The binder covers a largely helical surface of the target, a DUF2059 domain-containing protein from Emticicia. One part of that surface is a long helix near the C-terminus. The other is a patch rich in methionine, leucine and phenylalanine, bordered by a polar loop. All structures and binding effects described here are computed, not measured.

Target sequence: MKKLLILLFLFVSFASLAQNNEAKIKDIKHFLVVSGAINAVKVTIENMVNSMKNSATNNNLPEGFLDEFKKEINYQEFVELYIPIYDKHFSHQEIRDMIIFYETPTGKKLVEKTPMLLTESMNAGREWGQKMGIKVYEKMQKKQANSN

Starting binder: SREELKELIREIIREARETGLPLASALLGQVEAIAEVSGSEEDVSEFVELAVEVIPDEIPGAERIRTILRIFRAQFAGDPEEADELLRRLRELL

Predicted starting complex, target first:
Amino acid sequence: MKKLLILLFLFVSFASLAQNNEAKIKDIKHFLVVSGAINAVKVTIENMVNSMKNSATNNNLPEGFLDEFKKEINYQEFVELYIPIYDKHFSHQEIRDMIIFYETPTGKKLVEKTPMLLTESMNAGREWGQKMGIKVYEKMQKKQANSN
Amino acid sequence: SREELKELIREIIREARETGLPLASALLGQVEAIAEVSGSEEDVSEFVELAVEVIPDEIPGAERIRTILRIFRAQFAGDPEEADELLRRLRELL
Repeated sequence: MKKLLILLFLFVSFASLAQNNEAKIKDIKHFLVVSGAINAVKVTIENMVNSMKNSATNNNLPEGFLDEFKKEINYQEFVELYIPIYDKHFSHQEIRDMIIFYETPTGKKLVEKTPMLLTESMNAGREWGQKMGIKVYEKMQKKQANSN
Repeated sequence: SREELKELIREIIREARETGLPLASALLGQVEAIAEVSGSEEDVSEFVELAVEVIPDEIPGAERIRTILRIFRAQFAGDPEEADELLRRLRELL
């Protein structure tokens, strides 16, 4: 009788450990959704595509090619790459704590605003880069005069 | 000199990283400005060659950034076959 109860207790404990690992992975996937991580990748790619369409006045790419390129990206594969990274660095409770934050009104607002913040950041980088490009161009021109 | 130009581009890359600016957009902004001010395929090609060379390999997405710059050069040069090939490569790098 006692030996059977000990065996049952050990079996339940092992099944609980296996289920906990699956539960953590499920929560990491949920965290990656509610934190806007997938959407952040999507916005970054959309900004890149739009930049290519607006920055150079050329017609060498087929019409709609960049839009079709965007549609073929498998965003789910990015999620699978992130799961082991978060599993390694955070405990299950820390993942749950982050989910709780992102489900608050402030957390939801942060996620809602993330596409706009990313776009504004990329535009700031581009504008800053344009100023630096003039500086590089000026250096290119002085290269002839100061090569000695 | 060529080395002085490379060092300037390295300093700009470092500054973009330290300030948190997106490196891809910062480098793309540079080549756009050079193309606009110069209008020269030679100047655009020189910038792209140097930038591709000095981007540190340890930067996440370094080859992705290099490919974006090469796409710009191909588009500016009017080389649709090279641009199309590079876009396919970019998709593989994502």

At the start, binder helices 1 to 3 lie against the long helix, around target W128, M132, V136 and M140. Binder helices 4 and 5 cover target M48, M52, L61, F65 and F69. Each round alters the best design so far, called the parent, and is compared with it.

Round 1 makes T19R/P22S, and the variant is predicted to bind better. In binder helix 1, T19 has no stable partner, whereas R19 reaches target W128, plausibly because a long arginine can lie along an indole ring. The loop substitution gives up proline's contacts with target S121 and M122, and binder S25 loses its hydrogen bond to the target M122 backbone. Neither substitution is tested alone, and both carry forward.

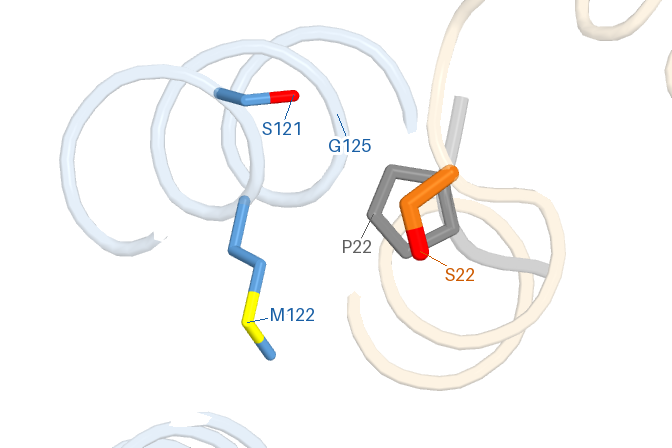
P22S near target S121, M122 and G125, with the old side chain in gray, the new one in orange and target residues in blue. Dashes in these pictures mark polar contacts in a single prediction; the discussion ignores those that don't recur across predictions.

Round 2 tries A26Y/L94F, and predicted binding is far weaker. In the parent, A26 in helix 2 rests against target W128, and the terminal L94 against target I73 and F78. The variant cannot be placed reliably, so its contacts are unknown. Either aromatic ring may be too bulky for its site. The parent stays.

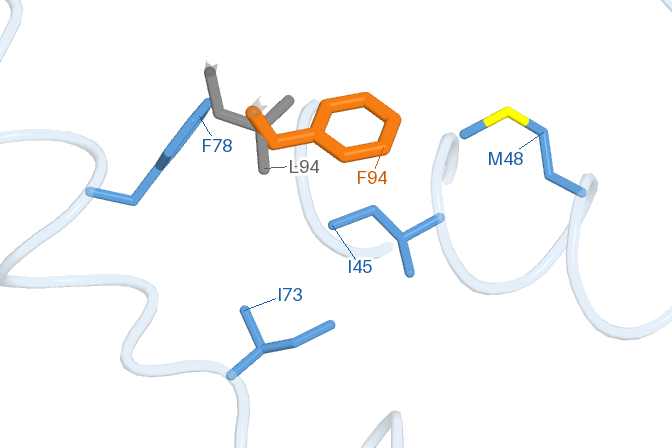
L94F with target I45, M48, I73 and F78.

In round 3, R19H/L94Q has a strongly negative predicted effect. Again the binding geometry is too uncertain to read. Histidine may fall short of target W128, and glutamine puts a polar amide where leucine meets the nonpolar target I73 and F78. This round and the previous one both replace binder L94, which suggests a sensitive position without proving it. Neither substitution is kept.

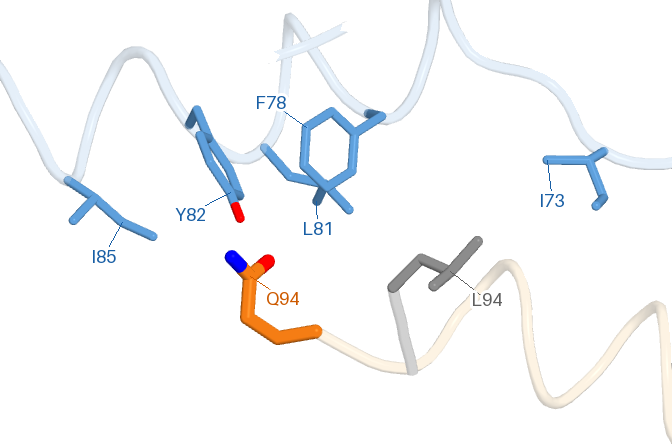
L94Q, with the variant laid onto the parent's pose, near target I73, F78, L81, Y82 and I85.

Round 4 introduces F72H/D84A, and predicted binding is stronger. In binder helix 4, F72 has no lasting contact, while H72 hydrogen-bonds to target S51. In helix 5, D84 only grazes target F65, but A84 sits against it. Both changes look chemically apt: a polar ring meets a hydroxyl, and a methyl replaces a charge beside an aromatic ring. Binder L87 also gains target M52 and L61, while binder E32 and L90 lose their packing against target S55 and F69, respectively. The pair enters the parent.

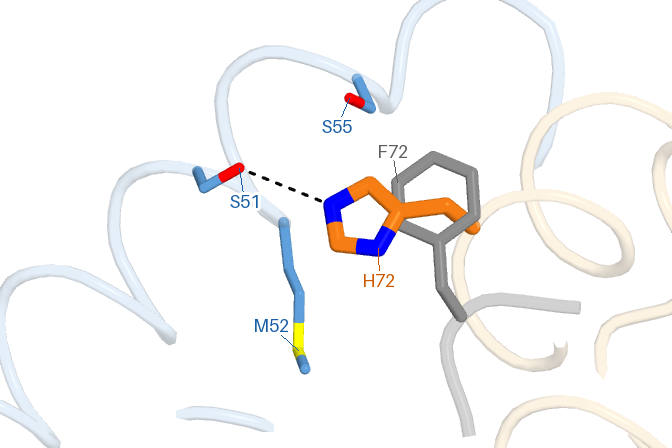
F72H beside target S51, M52 and S55.

With I68L/R91K in round 5, predicted binding is about the same. Leucine in binder helix 4 covers target M48 as isoleucine does. In helix 5, R91 lies against target F69 and forms a salt bridge with target E72, whereas K91 only brushes them, and binder L87 loses target L61. The salt bridge therefore seems to contribute little. The parent is retained.

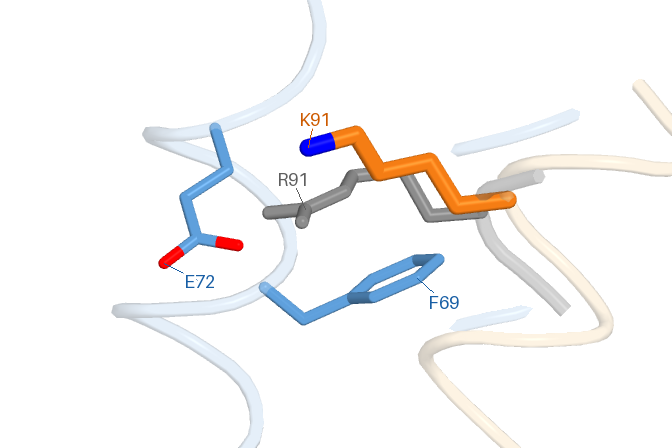
R91K with target F69 and E72.

Round 6 tests F76Y/R91K, and the predicted effect is neutral. Binder F76, in helix 4, hardly reaches target N58, while Y76 settles against target T57 in the same polar loop. K91 again loosens the contacts with target F69 and E72, and binder L5 loses target K143. These shifts may be minor or may offset each other. The parent is unchanged.

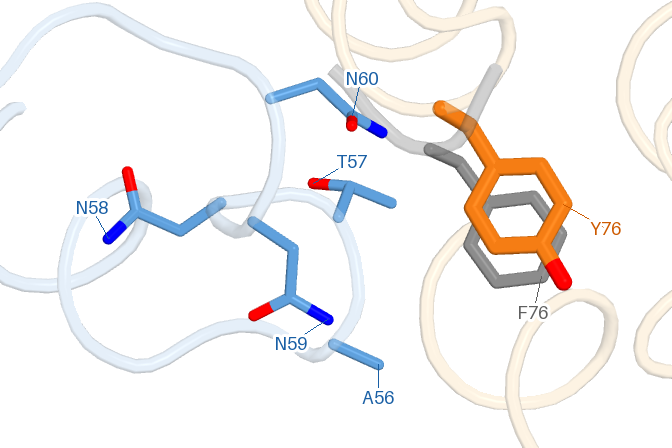
F76Y next to the target loop from A56 to N60.

Round 7 makes the single substitution L28V, which is predicted to bind better. Both side chains at this helix 2 position only skim target S51, so direct contact does not explain the gain. Elsewhere, binder E32 gains packing and a hydrogen bond with target S55, and binder H72 bonds to target T57, while binder L87 loses target M52 and L61. The smaller valine may let its neighbors settle differently. V28 carries forward.

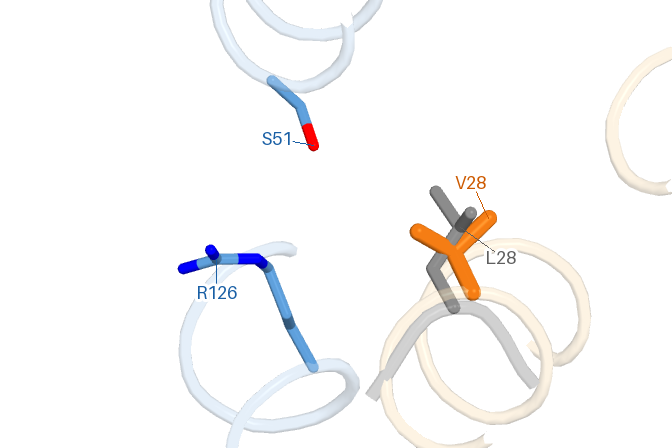
L28V with target S51 and R126.

In round 8, L5Y/H72T is predicted to bind worse. In binder helix 1, L5 spans target K139, M140 and K143, while Y5 keeps M140 and shifts to V136. T72 loses histidine's packing against target M52 and T57 and the hydrogen bond to T57, probably because it is too short. Hydrogen bonds from binder Q30 to target G129 and from binder E32 to target S55 also disappear. Either substitution could be responsible, and both are dropped.

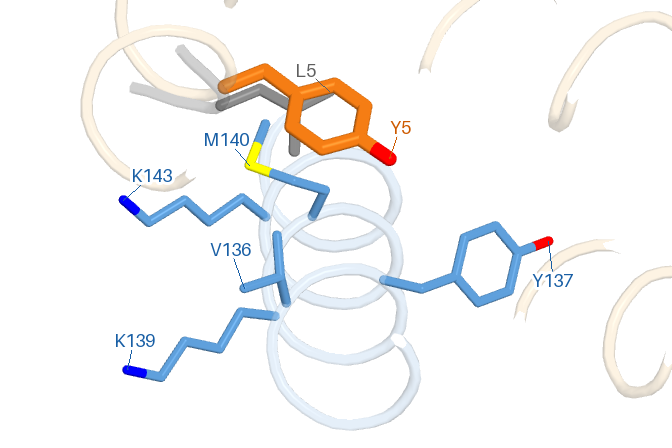
L5Y among target V136, Y137, K139, M140 and K143.

Round 9 brings Q30Y/Q75R, and the predicted effect is negative. In binder helix 2, Q30 lies close over target G129, M132 and G133, with a backbone hydrogen bond to G129. Y30 loses G129 and reaches target V136, so its ring may disturb the close fit of the helices. In helix 4, R75 keeps target M52 and L61 but loses glutamine's contacts with T57 and N58, and its backbone bond moves from target N59 to N60. The parent stands.

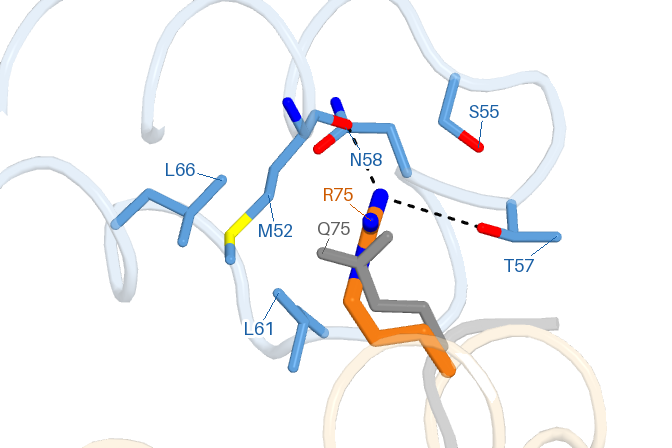
Q75R with target M52, S55, T57, N58, L61 and L66.

L8A/A26V, in round 10, leaves predicted binding essentially unchanged. The shorter A8 in binder helix 1 keeps target K139 but loses V136. Binder V26 keeps target W128 and adds G125, although binder A16 loses W128. Position 26 appears to have room for a small branched side chain, and its added packing may balance the loss at position 8. Neither is adopted.

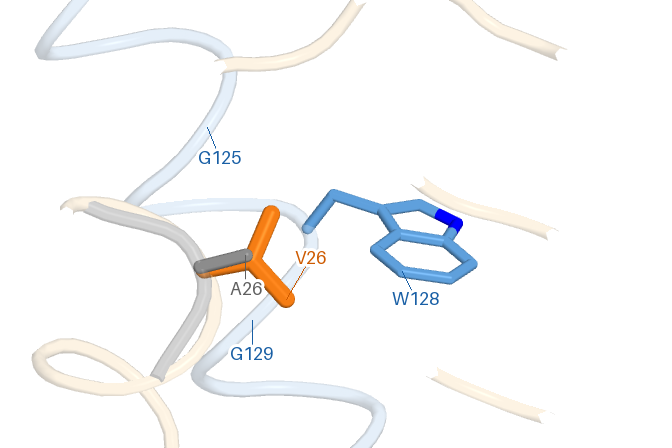
A26V against target G125, W128 and G129.

Round 11 tries H72E/L87E, and the variant is predicted to bind far worse. Neither glutamate holds a contact with the target. Position 72 gives up target M52 and T57, and position 87, in helix 5, leaves the cluster of target F65, L66 and F69. Binder E32 and I68 also lose contacts. Burying a carboxylate among nonpolar side chains is costly, which probably accounts for much of the loss, though the two substitutions cannot be separated. The parent stays.

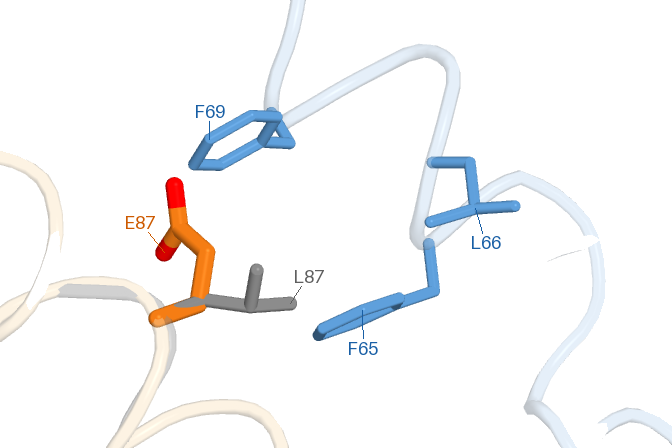
L87E facing target F65, L66 and F69.

For E32R/Q75L in round 12, the predicted effect is positive. In binder helix 2, E32 has a salt bridge with target R126 and hydrogen bonds to target S55 and Q130. R32 instead rests on target N54, with its charge close to that of R126. L75 gives up glutamine's hydrogen bonds, keeps target M52 and L61, and adds S55 and A56. Binder H72 moves its hydrogen bond from target T57 to S55. A better nonpolar fit at position 75 may outweigh the lost polar contacts and the like charges, but this is an inference from a paired change. Both carry forward.

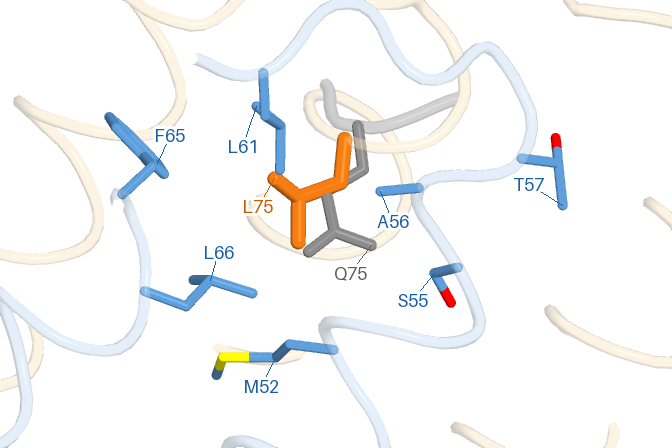
Q75L among target M52, S55, A56, T57, L61, F65 and L66.

Round 13 makes S38A alone, with no appreciable change in predicted binding. Alanine in binder helix 2 meets target Y137 just as serine does, so the hydroxyl appears dispensable. Nearby, binder I34 trades target G133 for Y137. The parent keeps S38.

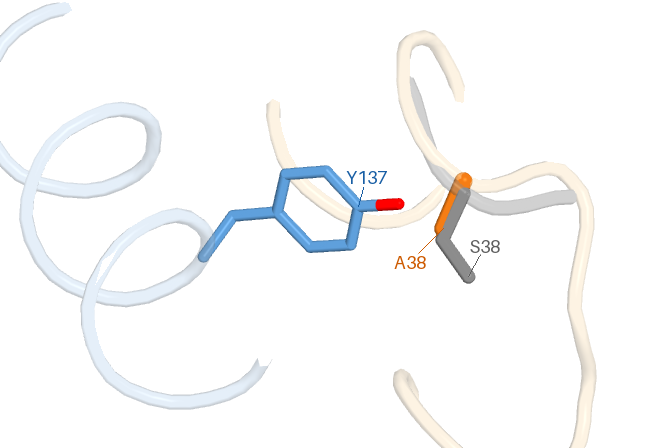
S38A beside target Y137.

In round 14, S25E/S38G is predicted to bind about as well as the parent. E25, in binder helix 2, retains target M122 and G125 and adds a salt bridge with target R126. G38 loses most of the contact with target Y137, and binder Q30 loses its backbone bond to target G129. The new ion pair may be worth little in competition with water, or the glycine may cancel its benefit. Neither is kept.

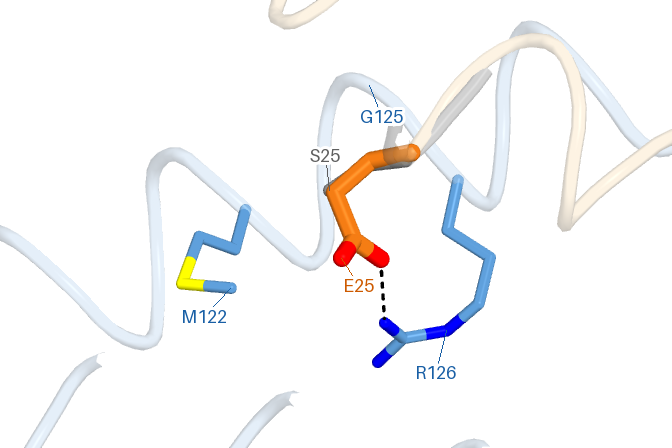
S25E with target M122, G125 and R126.

Round 15 introduces Q30E/G78Q, and predicted binding is much weaker. The contacts do not explain so large a drop. Binder E30 keeps all of glutamine's partners, the loop residue Q78 packs against target N60 where glycine scarcely reaches, and binder L75 loses target S55. A charge pressed against target G129, M132 and G133 may be costly, or the binder loop may need glycine's backbone freedom. The pair is discarded.

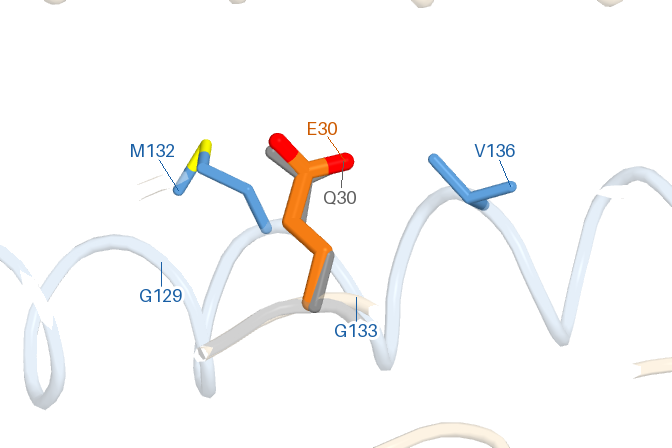
Q30E over target G129, M132, G133 and V136.

With S1M/I12L in round 16, the predicted effect is negligible. The binder's first residue stays at the fringe of target K143, whether serine or methionine. In helix 1, L12 covers target W128 and M132 as I12 does, consistent with a site that accepts either aliphatic shape. The parent is retained.

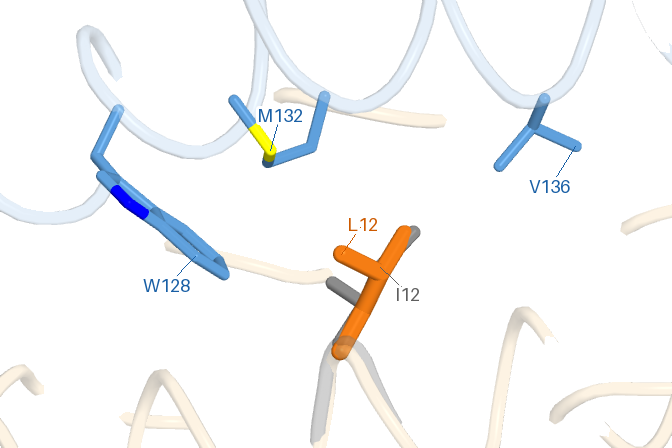
I12L with target W128, M132 and V136.

Round 17 tests R91K alone, and predicted binding holds level. Lysine still lies against target E72 but lacks arginine's hydrogen bond to its backbone, and binder R32 gains contact with target R126. Together with rounds 5 and 6, this suggests that either long, basic side chain serves at binder position 91. R91 stays.

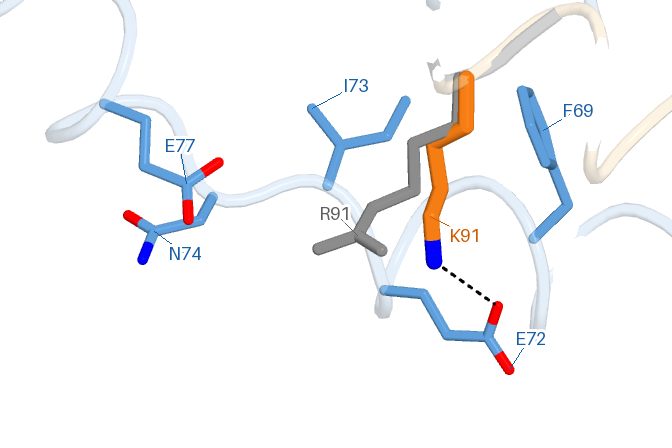
R91K near target F69, E72, I73, N74 and E77.

The best design overall is the round 12 variant, which carries T19R/P22S/L28V/E32R/F72H/Q75L/D84A. It is predicted to bind far better than the start, and its interface is modelled with confidence.

Final binder: SREELKELIREIIREARERGLSLASALVGQVRAIAEVSGSEEDVSEFVELAVEVIPDEIPGAERIRTILRIHRALFAGDPEEAAELLRRLRELL

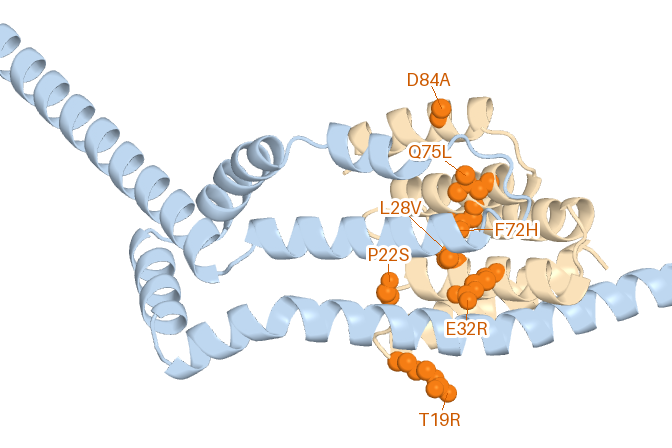
The whole final complex, with the target in pale blue, the binder in pale orange and the side chains that differ from the start as orange spheres.

Along the target's long helix, the predictions favor close, mostly nonpolar packing. Binder I12, A16, R19, L21 and A26 surround target W128, with isoleucine or leucine acceptable at 12 and a small side chain at 26. Neutral Q30 lies over target G129 and G133, while binder L5, L8, I34 and F47 cover the stretch from target V136 to M140. Valine is preferred to leucine at binder position 28, the only gain traced to a single substitution.

On the other patch, the predictions favor a histidine at binder position 72 that can both pack and hydrogen-bond, alanine at 84, and leucines at 75, 87 and 94 against target M52, L61, F65, F69 and F78. Binder positions 38 and 91 tolerate conservative changes, and salt bridges are a poor guide to predicted binding here. The changes to avoid, each seen only as part of a pair, are glutamate at 30, 72 or 87, tyrosine at 5, 26 or 30, histidine at 19, threonine at 72, arginine at 75, glutamine at 78, and phenylalanine or glutamine in place of L94.